The target is the ParE toxin of the parDE type II toxin-antitoxin system from Sphingobacteriaceae.

Target sequence: MEIVVRFHPSVLLYLNELVDVLFYENYFSIRESAIDYVTRLIDTVERKIGKAQYHIAPKVIAHRGSWFIHFNISQKTTWYFLFEKSGNHYLITYVFNNYSKEAQNLNL

Starting nanobody sequence: EVQLVESGGGLVQPGGSLTLSCAASGSISDFYEVAWYRQAPGKKRELVAGIKGDGRTNYMDSVKGRFTISRDNAKNSVYLQMNSLRAEDTAVYYCAAKTIETINEPGYWGQGTLVTVSS

The two are predicted to dock like this:
């Protein structure tokens, strides 16, 4: 029932840098909106990871995590989070979206 | 460097009310979540209520309907309105904050304010 989700430091760094990218590259006009977007990513991972159908990571990216989930926050952007699990404990180990090199290499 | 300062604790009778305040030295809009935790003597610290930047809130089950968390960005403050207080609500209450970098556990803590509910 209860789930414990933790994020690897490299994922936290990515997400923190994402706030800056979203704001300074004008995806959002105010920084609070960029923070809200990334907050929704984190909340969505925590909500879905123990309940949603998740997938075995393809071999080419399996060194980043054994499993993944994906979802959309906005209509055009699909986010992929890789993770390891043991019982009710989940460690988020990698993140990318459909515009990244990883998605291109996976034909996503 | 963000500092969180709690105030509003005190002694109150069962059924009474208190409002706790948490003033931040930095902008609270930069936090993923600001939350109140409490710790009674001999017990583990527990999450009481949290509020995110867009106003979404969460509460532990035993305080739902009695406690309300709110934020005022202009005053850079977060509040916990505690109504219908019970003896089991006696604890030191801490304001704590998570940033994106400190999602796994809060990176910023206040010094705490004591709430005593006693007849």
């Amino acid at each position: 029932m209860e789930i414990v989700v933790r994020f690897h430091p490299s994922v936290l760094l990515y997400l923190n840098e994402l706030v800056d990218v979203l704001f300074y590259e004008n995806y959002f006009s105010i920084r609070e909106s960029a923070i809200d977007y990334v907050t929704r990513l984190i909340d969505t991972v925590e909500r879905k990871i123990g309940k949603a159908q998740y997938h075995i990571a393809p071999k080419v990216i399996a060194h980043r995590g054994s499993w993944f989930i994906h979802f959309n926050i906005s209509q055009k952007t699909t986010w992929y989070f890789l993770f390891e699990k043991s019982g009710n404990h989940y460690l988020i180990t990698y993140v990318f979206n459909n515009y990244s090199k990883e998605a291109q290499n996976l034909n996503l | 460097e963000v500092q969180l300062v709690e105030s509003g604790g005190g002694l109150v009778q069962p059924g009474g009310s208190l409002t706790l305040s948490c003033a931040a030295s930095g902008s609270i809009s930069d936090f993923y979540e600001v939350a109140w935790y409490r710790q009674a003597p001999g017990k583990k610290r527990e999450l009481v209520a949290g509020i995110k930047g867009d106003g979404r809130t969460n509460y532990m089950d035993s305080v739902k309907g009695r406690f309300t968390i709110s934020r005022d960005n202009a005053k850079n403050s977060v509040y916990l309105q505690m109504n219908s207080l019970r003896a089991e609500d006696t604890a030191v209450y801490y304001c704590a904050a998570k940033t994106i970098e400190t999602i796994n556990e809060p990176g910023y803590w206040g010094q705490g304010t004591l709430v005593t509910v006693s007849s």

Every structure and effect described here comes from computational prediction, not from measurement.

## Mutant 1

Q: In the binder's CDR3, I103 rests against target F7, L12 and I42, while N104 touches target R6 and F7 and hydrogen-bonds to the F7 backbone. Is binding impaired by I103→W with N104→L?

A: Yes, it is predicted to be impaired, and the starting design remains the current lead. No reliable pose emerges. Tryptophan may crowd the hydrophobic patch, and leucine's side chain cannot hydrogen-bond.

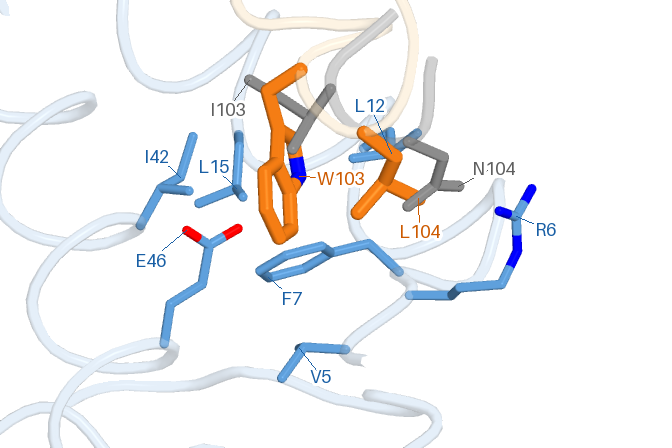
I103→W and N104→L on the earlier pose near target R6, F7, L12 and I42, with old side chains gray, new ones orange and target residues blue. In every panel, a dashed line is a polar contact in that particular model; the text counts only contacts that most of the models share.

## Mutant 2

Q: In CDR2, D54 grazes target D36, and R56 forms a salt bridge with target D43. Does D54→P with R56→Y weaken or strengthen binding?

A: It greatly weakens predicted binding, leaving the pose uncertain. Tyrosine cannot keep the salt bridge and proline may distort the loop, so either could be responsible.

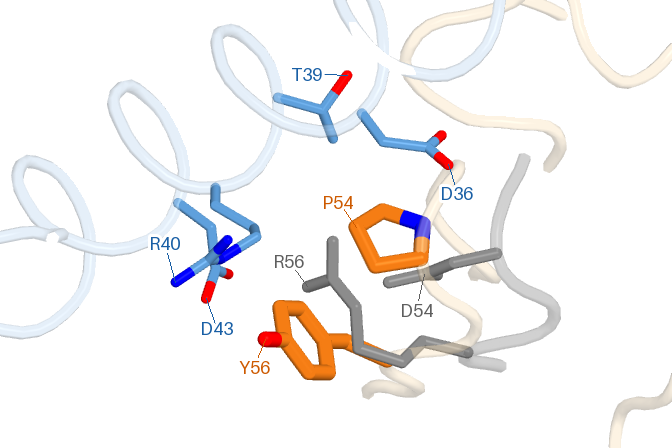
D54→P and R56→Y near target D36, R40 and D43.

## Mutant 3

Q: Binder N104 hydrogen-bonds to the target's strand at F7. Would N104→V alone be expected to raise or lower binding?

A: Lower it, most likely, and by a lot. No dependable complex is modelled. This single mutation suggests that the strand's backbone needs a polar partner, which asparagine's amide supplies and branched, nonpolar valine does not.

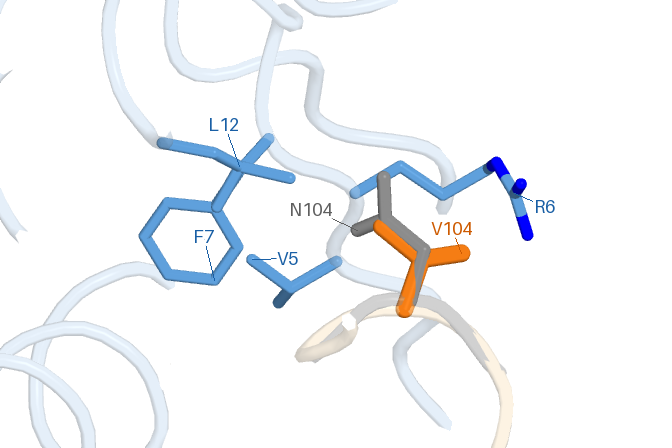
N104→V on the earlier pose, beside target V5, R6 and F7.

## Mutant 4

Q: Binder I103 sits among target F7, L12 and I42. Does I103→L bring about stronger binding than the current lead's?

A: No, predicted binding is about the same, and the mutation is not kept. The binder adopts a different pose, with L103 against target Y14, E17, L18 and V21, so the tie does not show that leucine fits the original patch.

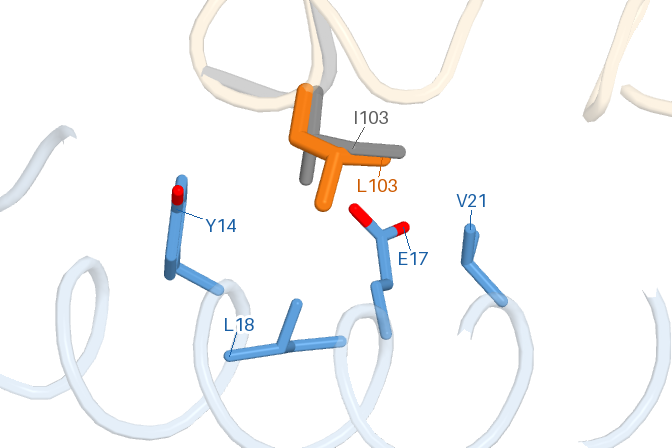
I103→L with the old binder laid onto the new pose, near target Y14, E17, L18 and V21.

## Mutant 5

Q: G53 in CDR2 lightly brushes target E32 and D36, and binder I103 meets target F7, L12 and I42. Does G53→Y with I103→V improve binding, or is it a liability?

A: It is a serious predicted liability, with no trustworthy pose. A bulky ring may not fit where glycine sits, though this mutant cannot separate the two mutations.

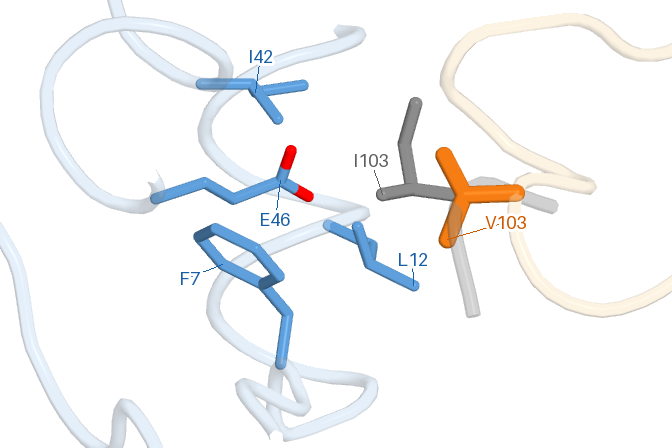
I103→V among target F7, L12 and I42.

## Mutant 6

Q: In CDR3, E101 hydrogen-bonds to target N16, and N104 to the backbone of target F7. Does a mutant with E101→H and N104→D bind less or more avidly than the current lead?

A: Far less avidly, by prediction, and its placement is unresolved. Both hydrogen bonds may suffer: histidine differs from glutamate in shape and charge, and aspartate lacks asparagine's donor group.

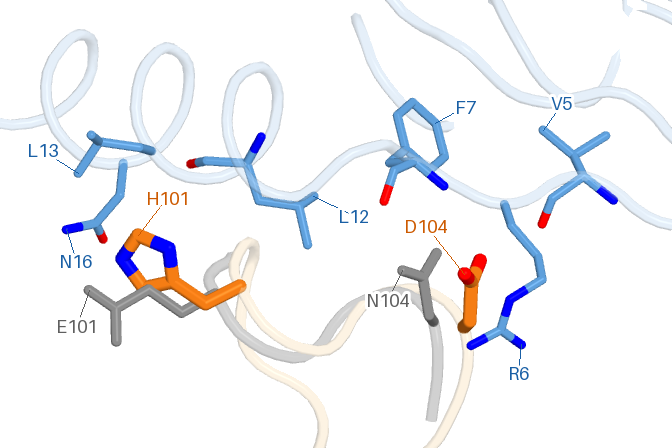
E101→H and N104→D on the earlier pose, near target R6, F7 and N16.

## Mutant 7

Q: D30 in CDR1 forms a salt bridge with target R31, and binder I103 touches target F7, L12 and I42. Is binding impaired by D30→N with I103→V?

A: Not at all; predicted binding is greatly enhanced, and this becomes the current lead. N30 gives up the salt bridge and lies against target I35, while V103 keeps isoleucine's partners. A neutral amide may suit the nonpolar I35 better than a charge does, and valine may fit more easily, but neither mutation is tested alone.

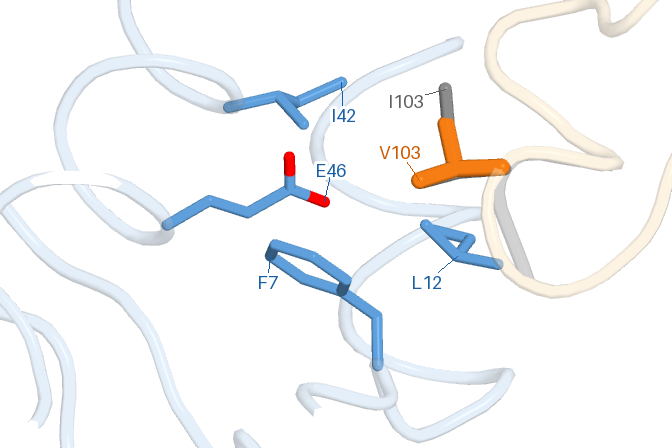
I103→V beside target F7, L12, I42 and E46.

## Mutant 8

Q: Binder G53 hardly reaches target E32 and D36, and V103 rests on target F7, L12 and I42. Does G53→S with V103→I weaken or strengthen binding?

A: It weakens modelled binding. Yet S53 adds hydrogen bonds to target D36 and T39, and I103 touches the same residues as valine, so the contacts do not explain the loss.

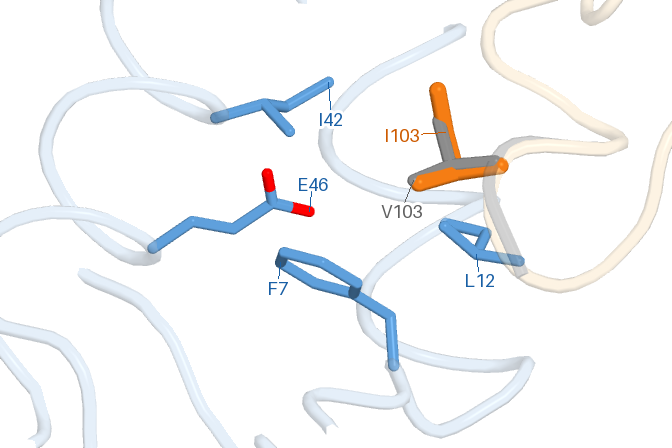
V103→I among target F7, L12 and I42.

## Mutant 9

Q: Binder G53 makes only glancing contact with the target's acidic E32 and D36. Would G53→R be expected to raise or lower binding?

A: Raise it, most likely, and the mutation joins the current lead. R53 forms a salt bridge with target D36, hydrogen-bonds to the E32 backbone and lies along I35 and T39. Its long stem and positive tip plausibly suit this partly nonpolar, acidic helix. Elsewhere, binder Y32 and K52 gain polar contacts with target E46, while binder D54 loses a salt bridge to target R40 and sits near the like-charged D43.

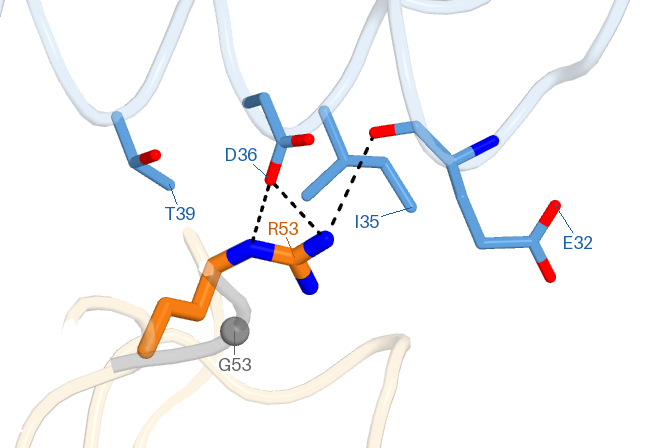
G53→R beside target E32, I35, D36 and T39.

## Mutant 10

Q: Y32 in CDR1 lies against target T39, I42 and D43, hydrogen-bonding to D43 and E46. Binder N104 holds the target's F7 backbone. Does Y32→H with N104→W improve binding, or is it a liability?

A: It is predicted to be a major liability, and no convincing pose results. Histidine may fall short of tyrosine's partners, and tryptophan may be too large beside the strand.

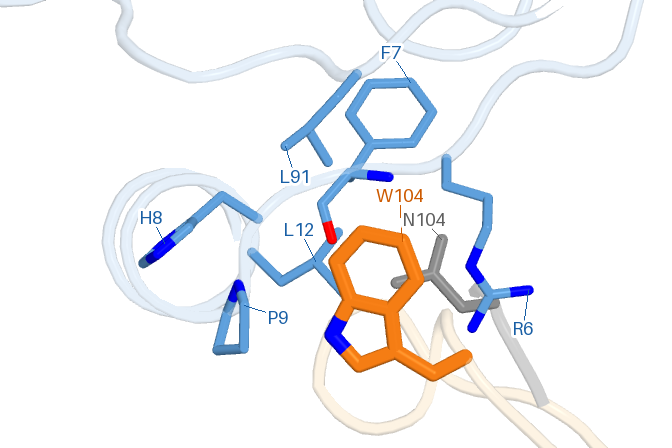
N104→W on the earlier pose, near target R6, F7, H8 and P9.

## Mutant 11

Q: Binder N30 now just skims target R31 and I35, while N104 sits against target R6 and F7. Does N30→D with N104→R bring about stronger binding?

A: No, computed binding weakens sharply, without a reliable pose. Arginine could be repelled by target R6, and the restored charge at binder position 30 may also cost something.

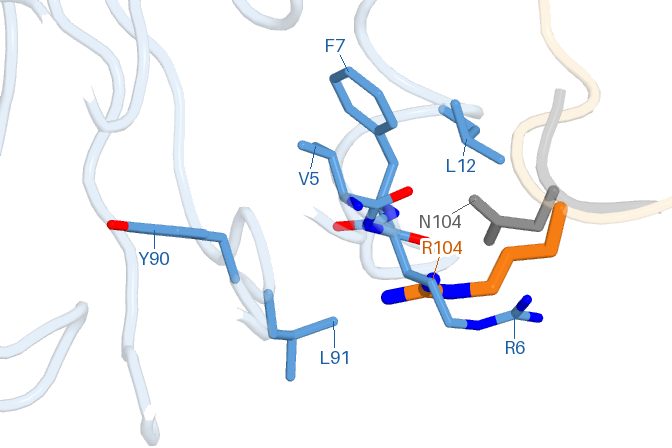
N104→R on the earlier pose, near target R6, F7, Y90 and L91.

## Mutant 12

Q: Binder R53 engages target E32, I35, D36 and T39, and N104 bonds to target F7. With R53→S and N104→R, does the nanobody bind less or more avidly?

A: Much less avidly, the prediction says, and the pose is in doubt. Serine cannot form a salt bridge with target D36, and arginine is probably too long to stand in for asparagine.

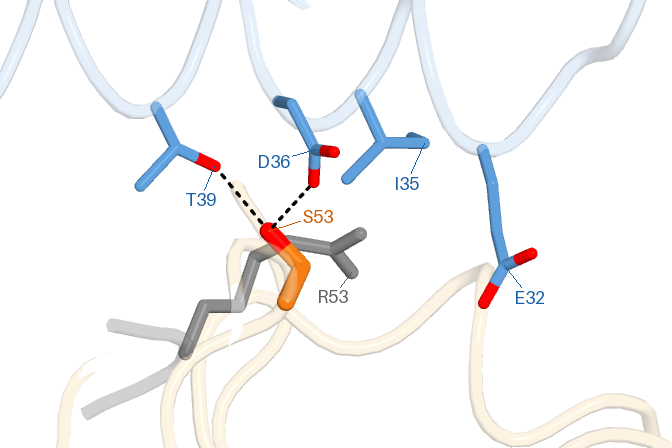
R53→S near target E32, I35, D36 and T39.

## Mutant 13

Q: Binder R53 pairs with target D36, bonds to the E32 backbone and touches I35 and T39. Is binding impaired by R53→K?

A: Yes, predicted binding is badly impaired. K53 keeps the salt bridge to target D36 but loses the other contacts, so positive charge alone seems insufficient. Those losses cannot be the whole explanation, since glycine is tolerated here with hardly any contact.

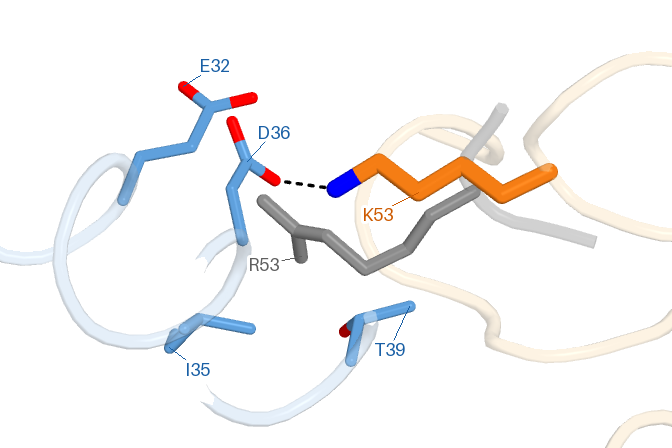
R53→K beside target E32, I35, D36 and T39.

## Mutant 14

Q: In CDR3, N104 bonds to the target's F7 backbone, and E105 forms a salt bridge with target R6. Does N104→P with E105→D weaken or strengthen binding?

A: It is expected to weaken binding severely, and no clear pose appears. Proline removes the side-chain amide and constrains the loop, while the shorter aspartate may struggle to reach target R6.

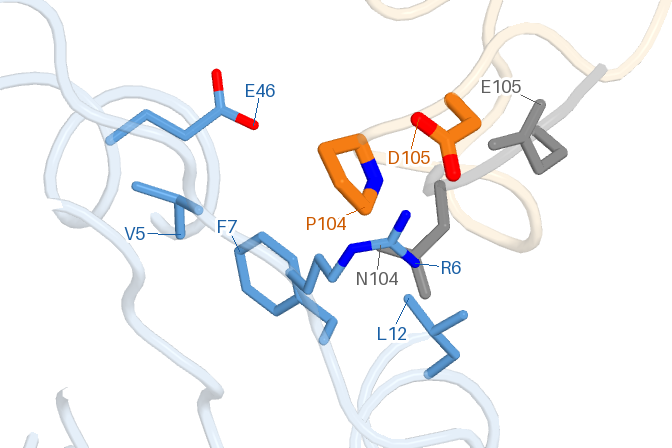
N104→P and E105→D near target V5, R6 and F7.

## Mutant 15

Q: Binder N30 grazes target R31 and I35, and R53 spans the target helix from E32 to T39. Would N30→D with R53→S be expected to raise or lower binding?

A: Lower it substantially, most likely, leaving no dependable pose. Both mutations make the binder more negative, which may be unwelcome near target E32 and D36.

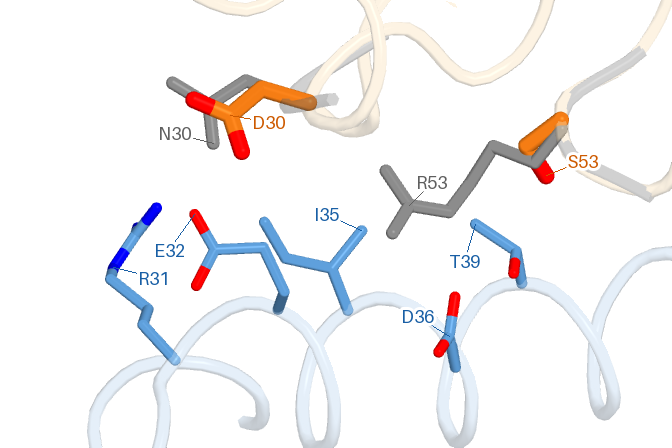
N30→D and R53→S on the earlier pose, near target R31, E32, I35 and D36.

## Mutant 16

Q: In CDR3, I100 nestles among target L15, N16, V38, T39 and I42, and E101 hydrogen-bonds to target N16. Does I100→E with E101→L bring about stronger binding?

A: No, modelled binding falls steeply, and the complex is uncertain. The pair probably puts a charge into a largely hydrophobic site while removing a hydrogen bond next door.

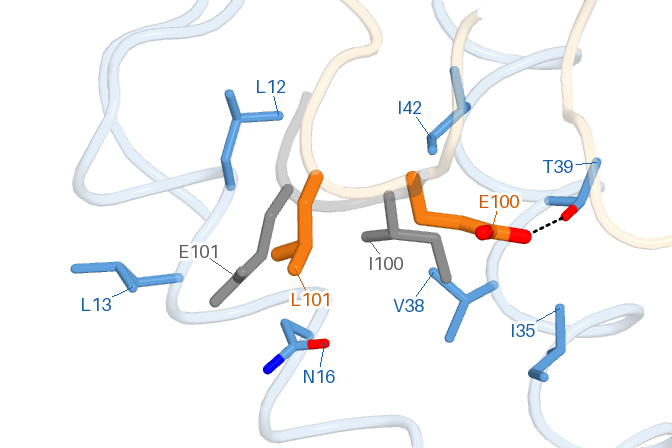
I100→E and E101→L near target N16, V38, T39 and I42.

## Mutant 17

Q: Binder R53 contacts target E32, I35, D36 and T39, while binder D54 sits near the like-charged target D43. Does R53→G with D54→Y improve binding, or is it a liability?

A: It improves predicted binding, and both mutations enter the current lead. G53 makes little contact, but Y54 lies across target D36, T39, R40 and D43 and hydrogen-bonds to D43. Binder Y32 loses its own bond to that aspartate, and K52 its salt bridge to target E46.

This design differs from mutant 7 only by D54→Y, so its advantage over that earlier lead belongs to tyrosine. The likely reason is that a neutral ring covers the helix without repelling its acids.

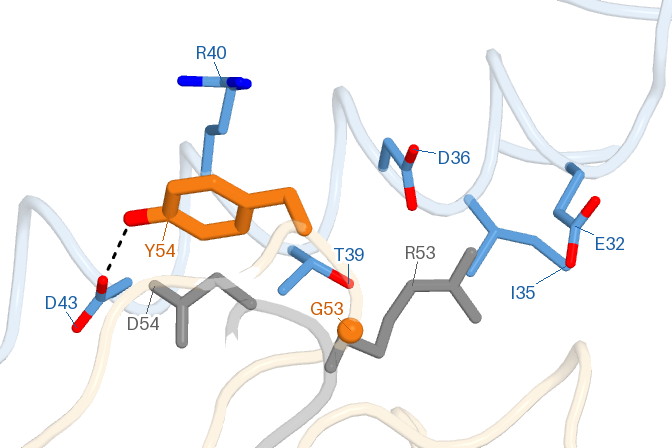
R53→G and D54→Y beside target D36, T39, R40 and D43.

## Mutant 18

Q: Binder N30 rests on target I35, and R56 pairs with target D43 while touching the like-charged R47. With N30→I and R56→Y, does the nanobody bind less or more avidly?

A: Far less avidly, as modelled. I30 only brushes target I35, Y56 scarcely reaches target D43, and binder Y32 no longer rests against D43. The lost salt bridge is a plausible cause, as in mutant 2, although R56→Y is never tested alone.

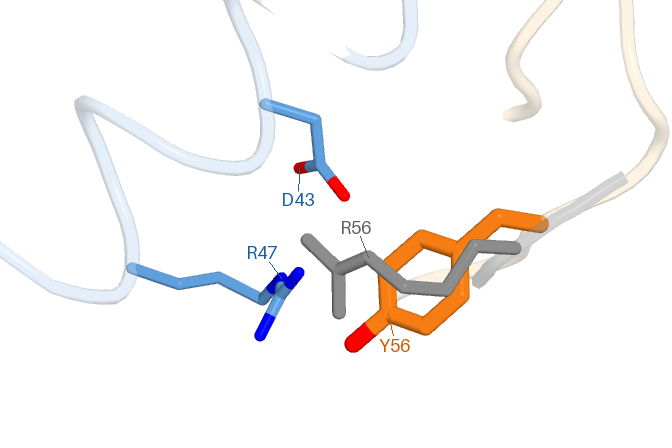
R56→Y near target D43 and R47.

## What the target wants

The best design overall is mutant 17, which carries D30→N, D54→Y and I103→V and is predicted to bind far better than the start.

Final sequence: EVQLVESGGGLVQPGGSLTLSCAASGSISNFYEVAWYRQAPGKKRELVAGIKGYGRTNYMDSVKGRFTISRDNAKNSVYLQMNSLRAEDTAVYYCAAKTIETVNEPGYWGQGTLVTVSS

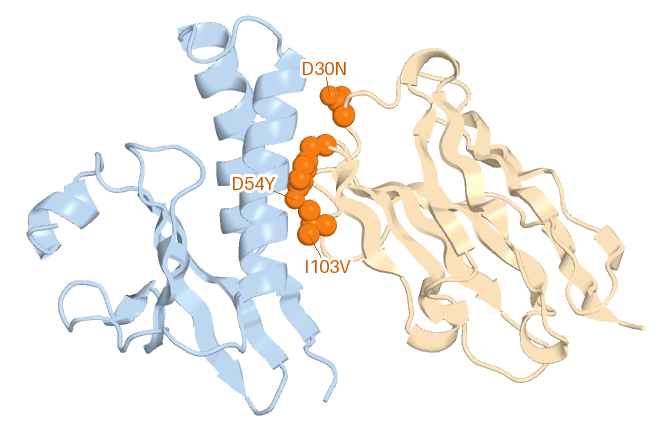
The final complex, with the target pale blue, the binder pale orange and the side chains that differ from the start as orange spheres.

In CDR3, the predictions favor modest aliphatic side chains: I100 against target L15, V38 and I42, and V103 against target F7, L12 and I42. Polar partners surround them, with E101 at target N16, E105 at target R6 and, most clearly, N104 at the target's F7 backbone.

Along the target's acidic helix, they favor a neutral N30 by target I35, tyrosines at binder positions 32 and 54, and positive K52 and R56 facing target D43. Binder position 53 does well as glycine beside Y54, or as arginine beside D54.

The predictions argue against replacing N104 or putting lysine at position 53. Less certainly, because the evidence comes from paired mutations, they also discourage acids at binder positions 30 and 100, bulky rings at 53 and 103, and giving up the charge of R56.